The target is a DUF4440 domain-containing protein from Colwelliaceae.

Target sequence: MNNAIDDNKSTPQQEILSLLIRWQEGVSAGNVDKICSLYAHDAALWGTFTTKQRITNPAIRTYFEELLTHQACSVHIIENYLRYFDNTAVCSGLYTFLLKDGDNEKSVAARFSITLHCRNGEWLIVEHHSSKC

Starting nanobody, numbered sequentially: QVQLVETGGGLVQAGGSLRLSCAASGNISNLLTMGWFRQAPGKQRELVAAIFRNGMALYADSVKGRFTISRDNTKGSVYLQMNSLKPEDTAVYYCAAFFRESLSYFKRYWGRGTQVTVSS

The predicted pose of the binder on its target:
């Protein structure tokens, strides 16, 4: 059976890539509400700039508030490798944070692994690990 | 060092199409992600689309389905096919490229920008 792509229906890859860009733009805009909406209520985060795991939405919100209140930054995905396992996906790769330093930009490169779960037709981040390079 | 040169901007009526091109000069062996950003008057520069070296692409929600990004890794070039253009797409479009400068450091280069104007 040949598969035809339905132009009116997003694929899981398209949905997850759209989620990743919303995460990137949320961080870059300092929009904590937007960022947190991408994480499941029971998600865990090992953020790039802390040694403390953040479990559940309140802890994840606090992490991003602390990060983004005092430092203008943007984040840019450099590489990504996406795999699907039924209703679960794993996206790993590289991104860099670009921090303002006067008129210059400072790069903080990090390796990431993000696990996503499809719940009621919606992909959400359930695990996010990020380590400085 | 590295220079990015955009071409293909211009004036087009709503519903029309434009194709932007950007070429990186110099040594491109460490060239990674390329993309397009845009900035309308009084607004912040925003991502339009990005394409990884492996060909996978990211699109802003506002352009998904209308714009297509592609790249030629051999030439260090990136392209943006913009279809079904709307007046709200009016902006200066900037090419961007990320290079690996060291094992743990990336540098983003910007082009000078090309104006796209969509009239109603």
């Amino acid at each position: 059976m040949n598969n035809a792509i339905d132009d009116n229906k997003s694929t899981p890859q398209q949905e997850i890539l759209s989620l990743l860009i919303r995460w990137q733009e949320g961080v870059s805009a300092g929009n904590v509400d937007k960022i947190c909406s991408l994480y499941a209520h029971d998600a865990a985060l090992w953020g790039t700039f802390t040694t403390k795991q953040r479990i559940t939405n309140p802890a994840i919100r606090t992490y991003f508030e602390e990060l983004l209140t005092h430092q203008a930054c943007s984040v840019h995905i450099i590489e990504n490798y996406l795999r699907y396992f039924d209703n679960t996906a794993v996206c790993s790769g590289l991104y860099t944070f670009l921090l303002k330093d006067g008129d210059n930009e400072k790069s903080v490169a990090a390796r990431f692994s993000i696990t996503l779960h499809c719940r009621n037709g919606e992909w959400l981040i359930v695990e996010h690990h990020s380590s400085k390079c | 060092q590295v220079q990015l040169v955009e071409t293909g901007g211009g004036l087009v009526q709503a519903g029309g199409s434009l194709r932007l091109s950007c070429a990186a000069s110099g040594n491109i062996s460490n060239l990674l992600t390329m993309g397009w950003f845009r900035q309308a008057p009084g607004k912040q520069r925003e991502l339009v689309a990005a394409i990884f070296r492996n060909g996978m692409a990211l699109y802003a929600d506002s352009v998904k389905g209308r714009f297509t990004i592609s790249r030629d890794n051999t030439k260090g070039s990136v392209y943006l096919q913009m279809n079904s253009l709307k007046p709200e797409d009016t902006a200066v479009y900037y090419c961007a490229a990320f290079f690996r400068e060291s094992l743990s450091y990336f540098k983003r280069y910007w082009g000078r920008g090309t104006q796209v104007t969509v009239s109603s």

All structures here were modelled, and the effects on binding were predicted from them rather than measured.

## Candidate 1: F52Y

The CDR2 swap F52Y ranked far worse than the starting design. The binder's F52 had rested against target I77, I78 and N80, whereas the tyrosine version could not be placed reliably. The added hydroxyl may have been hard to accommodate on this partly nonpolar patch.

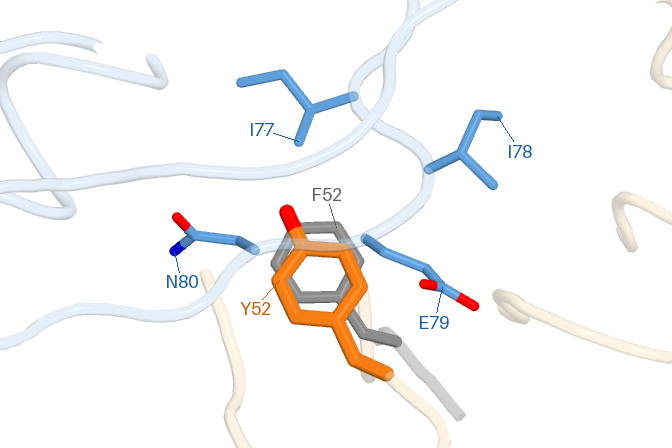
F52Y beside target I77, I78, E79 and N80, with the old side chain gray, the new one orange and target residues blue. Only one of the repeated predictions is pictured each time, with dashes for its possible hydrogen bonds; only those that persist from model to model count as bonds in the text.

## Candidate 2: R108K

In CDR3, R108K was predicted to be strongly deleterious. Arginine had hydrogen-bonded to target H76, packed against L98 and formed a salt bridge with E105. Lysine only grazed H76 and L98, and the binder also lost F98's contact with target L98 and Y105's bond to the target E105 backbone. Positive charge alone apparently could not replace arginine's reach and multiple donors in this setting.

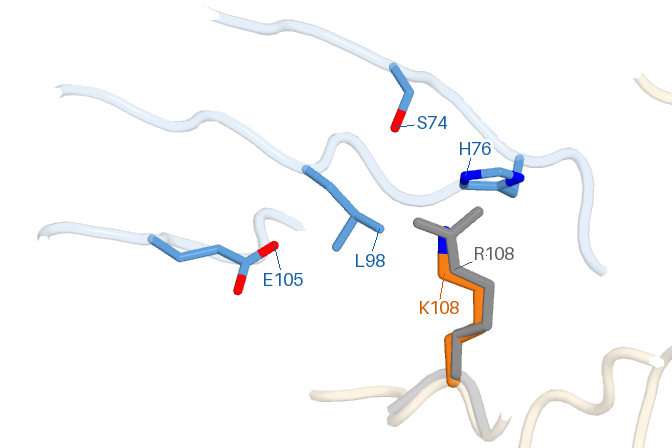
R108K with target S74, H76, L98 and E105.

## Candidate 3: F52W

With F52W in CDR2, the nanobody ranked lower than the starting design, still the current lead. Tryptophan kept phenylalanine's partners, reached target L17 and hydrogen-bonded to the I77 backbone. Fitting the larger ring may have cost more than those additions returned.

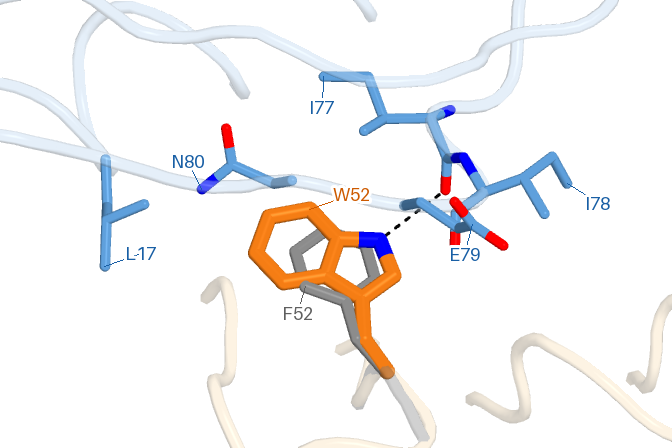
F52W among target L17, I77, I78, E79 and N80.

## Candidate 4: F106I

The CDR3 swap F106I ranked better and became the current lead. Isoleucine preserved the packing against target I78, T96 and A109 and the backbone bond to S107, while adding L94. Its branched shape may have suited this strand surface better than a flat ring.

Elsewhere, binder L58 reached target I77, binder S104 traded contact with target C133 for a backbone bond to A109, and binder F98 lost target L98.

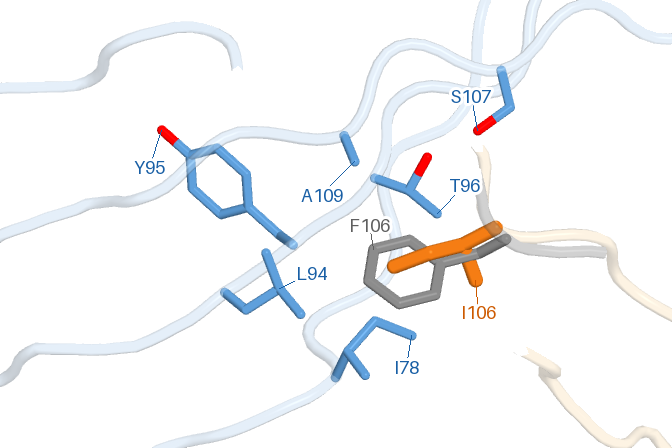
F106I facing target I78, L94, Y95, T96, S107 and A109.

## Candidate 5: F98L

F98L, also in CDR3, ranked far below the current lead. The phenylalanine had covered target H76, I78 and T96, and leucine left no dependable binding arrangement. At this stage, the interface may have relied on the ring's breadth.

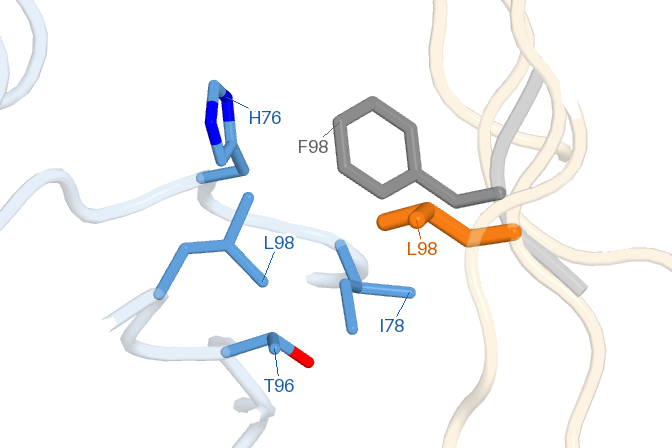
F98L near target H76, I78, T96 and L98.

## Candidate 6: M56Q and Y105H

Together, M56Q in CDR2 and Y105H in CDR3 were predicted to be beneficial, and both were carried forward. Glutamine retained methionine's packing against target L17 and N80 and added a hydrogen bond to N80. Tyrosine had bonded to the target E105 backbone and leaned on S107, whereas histidine bonded to both the backbone and side chain of S107. Better polar pairing was a plausible cause, though neither swap was tested alone.

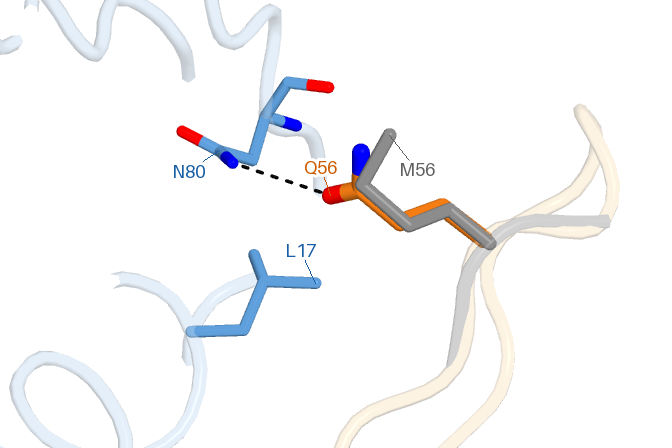
M56Q next to target L17 and N80.

## Candidate 7: F52L

The CDR2 swap F52L ranked higher and joined the current lead. Leucine touched target I77, I78, E79 and N80, just as phenylalanine did by then. Binder T33 gained a bond to the target I77 backbone, while binder I106 lost target L94. Given the tyrosine and tryptophan results, this site seemed to prefer a compact nonpolar side chain, perhaps because it let neighbors settle closer.

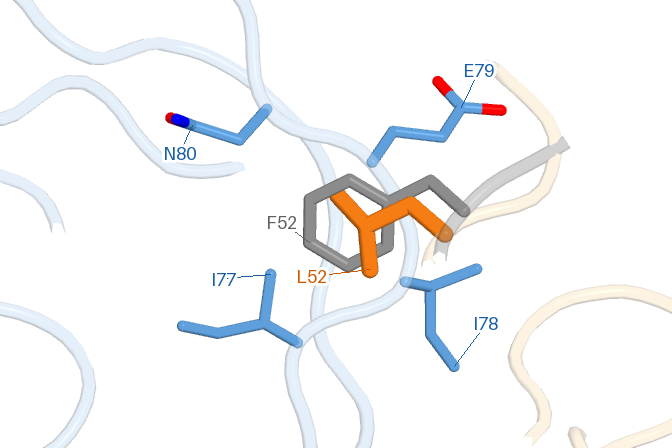
F52L against target I77, I78, E79 and N80.

## Candidate 8: T33D and Q56A

Combining T33D in CDR1 with Q56A in CDR2 was predicted to be highly deleterious. In the current lead, T33 bonded to the backbone of target I77 and I78, and Q56 engaged target L17 and N80. The variant yielded no trustworthy complex. Burying aspartate's charge near target E79, removing glutamine's amide, or both could have been responsible.

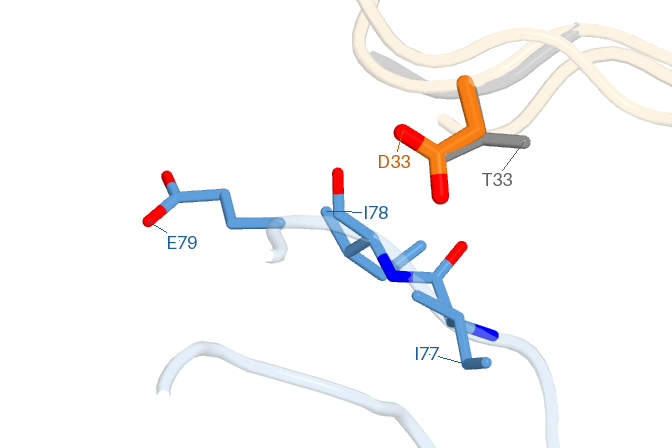
T33D overlaid on the earlier design's pose, with target I77, I78 and E79.

## Candidate 9: L32R and N54P

L32R in CDR1 plus N54P in CDR2 ranked worse than the current lead. Arginine lay against target I78 as leucine had, while proline gave up asparagine's faint contact with N80. Despite gains elsewhere, binder T33 lost its bond to target I77, and binder Q56 and F98 stopped packing against target N80 and T96, respectively. Proline might have distorted its loop, but the two effects could not be separated.

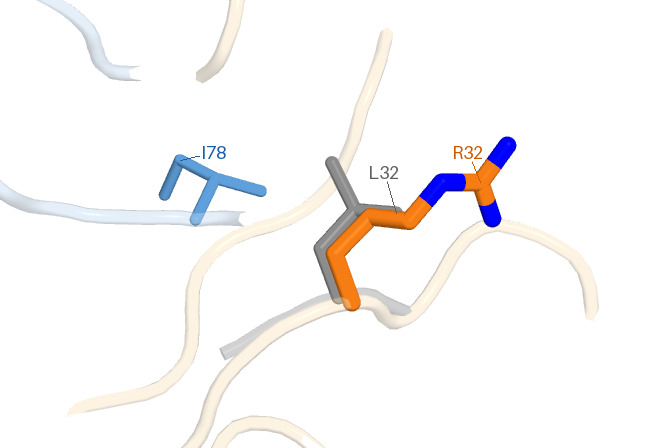
L32R alongside target I78.

## Candidate 10: Y59W

Y59W in CDR2 was predicted to be neutral and was not kept. Either ring merely brushed target I21, so the extra bulk probably had little to act on.

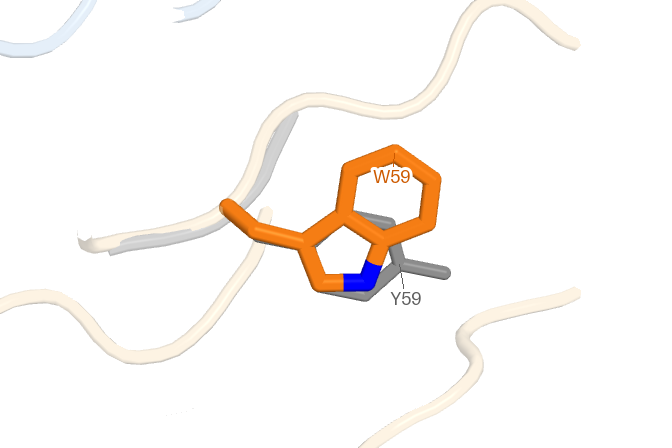
Y59W, with no target residue near enough to draw.

## Candidate 11: S104A

The CDR3 swap S104A ranked about level with the current lead, which stayed in place. Serine and alanine made the same backbone-to-backbone hydrogen bond with target A109, suggesting that the hydroxyl was dispensable.

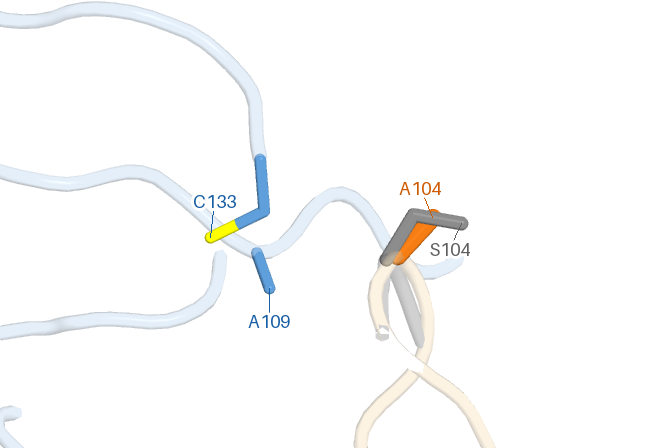
S104A near target A109 and C133.

## Candidate 12: R108K

Repeated on the current lead, R108K in CDR3 was predicted to be neutral and was not adopted. Lysine kept contact with target L98 but dropped the bond to H76, and binder F98 lost target T96. Unlike in the starting design, arginine had no salt bridge with target E105 to lose, which may explain the milder result.

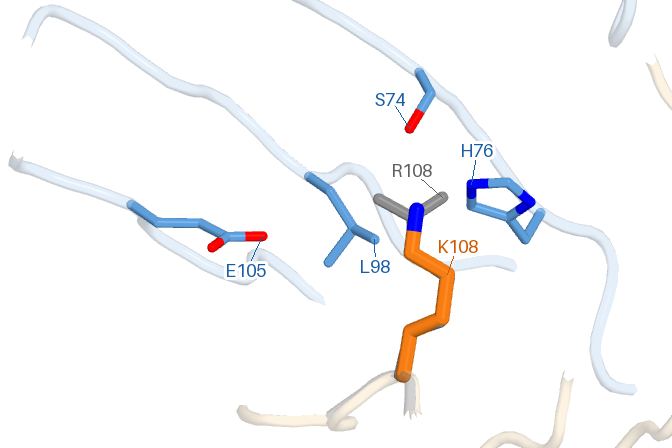
R108K beside target S74, H76, L98 and E105.

## Candidate 13: L58F and S104N

Pairing L58F in CDR2 with S104N in CDR3 left the ranking essentially unchanged, and neither was retained. Phenylalanine added target L20 to leucine's partners L17, I21 and I77, and asparagine preserved the backbone bond to A109. Any gain may have been offset as binder T33, F37 and F98 lost interactions with target I78, H76 and T96, respectively.

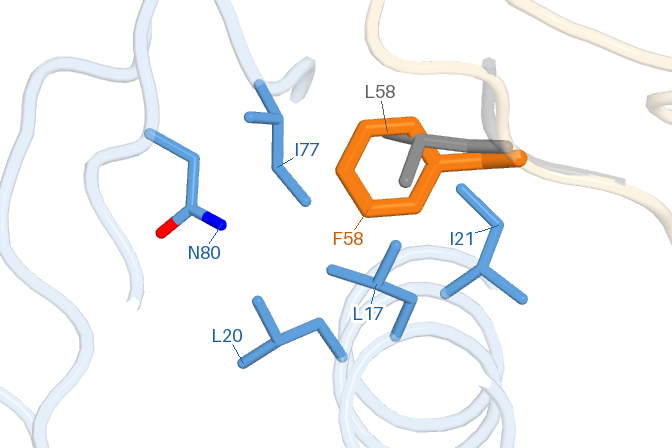
L58F among target L17, L20, I21, I77 and N80.

## Candidate 14: F98L

Tried again, F98L in CDR3 ranked about the same as the current lead, so phenylalanine stayed. Leucine held target H76 but not I78 or T96. Binder R108 gained packing against H76 as binder F37 lost it, and bonds to the target I78 and A109 backbones disappeared. These contacts did not explain why a previously damaging swap was now tolerated.

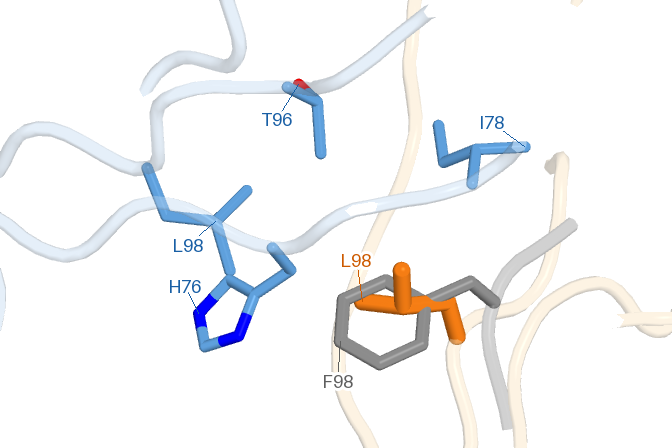
F98L with target H76, I78, T96 and L98.

## Candidate 15: T33W

T33W in CDR1 was predicted to be deleterious. Tryptophan kept threonine's bond to the target I77 backbone but replaced the one to I78 with packing. Although new contacts formed elsewhere, binder L47, L52 and I106 lost target I21, I77 and I78, respectively. The bulky ring may have disturbed the surrounding hydrophobic fit.

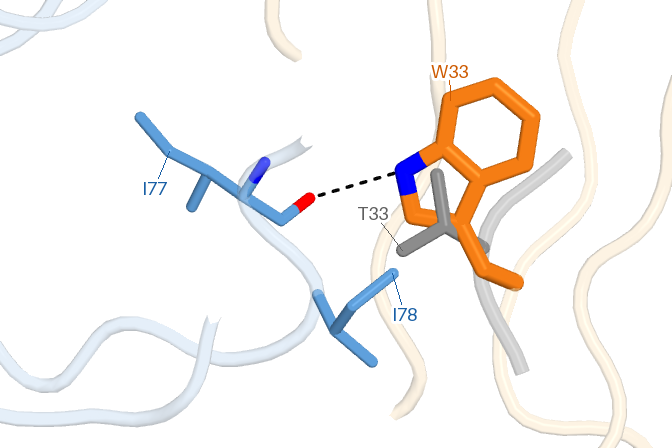
T33W next to target I77 and I78.

## The resulting design

Candidate 7, carrying F52L, M56Q, Y105H and F106I, was the overall best and ranked far better than the start.

Final sequence: QVQLVETGGGLVQAGGSLRLSCAASGNISNLLTMGWFRQAPGKQRELVAAILRNGQALYADSVKGRFTISRDNTKGSVYLQMNSLKPEDTAVYYCAAFFRESLSHIKRYWGRGTQVTVSS

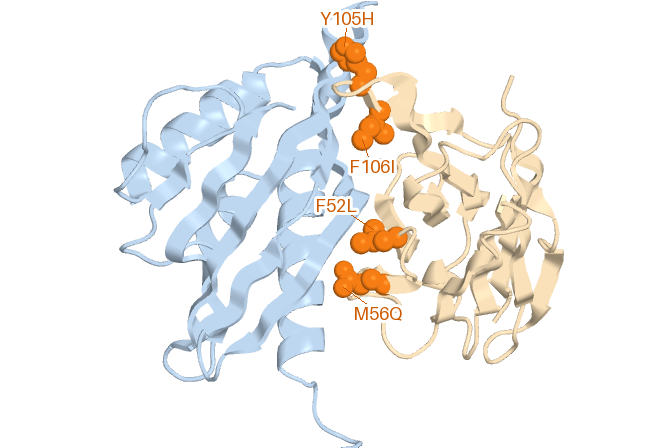
The final complex, with the target pale blue, the binder pale orange and the changed side chains as orange spheres.

The predictions favored compact hydrophobic side chains at binder positions 52 and 106, around target I78. Binder L47 and L58 covered the target helix at I21, while F37 and F98 met target H76. The preferred polar residues were uncharged or weakly basic hydrogen-bonders: T33 against the target I77 and I78 backbone, and the jointly tested Q56 and H105 against target N80 and S107.

Binder positions 59 and 104 tolerated the swaps tried. F98 and R108 were safer kept, since their replaceability depended on the rest of the design. The predictions argued against larger aromatics at 52, tryptophan at 33, and the pairs T33D with Q56A and L32R with N54P.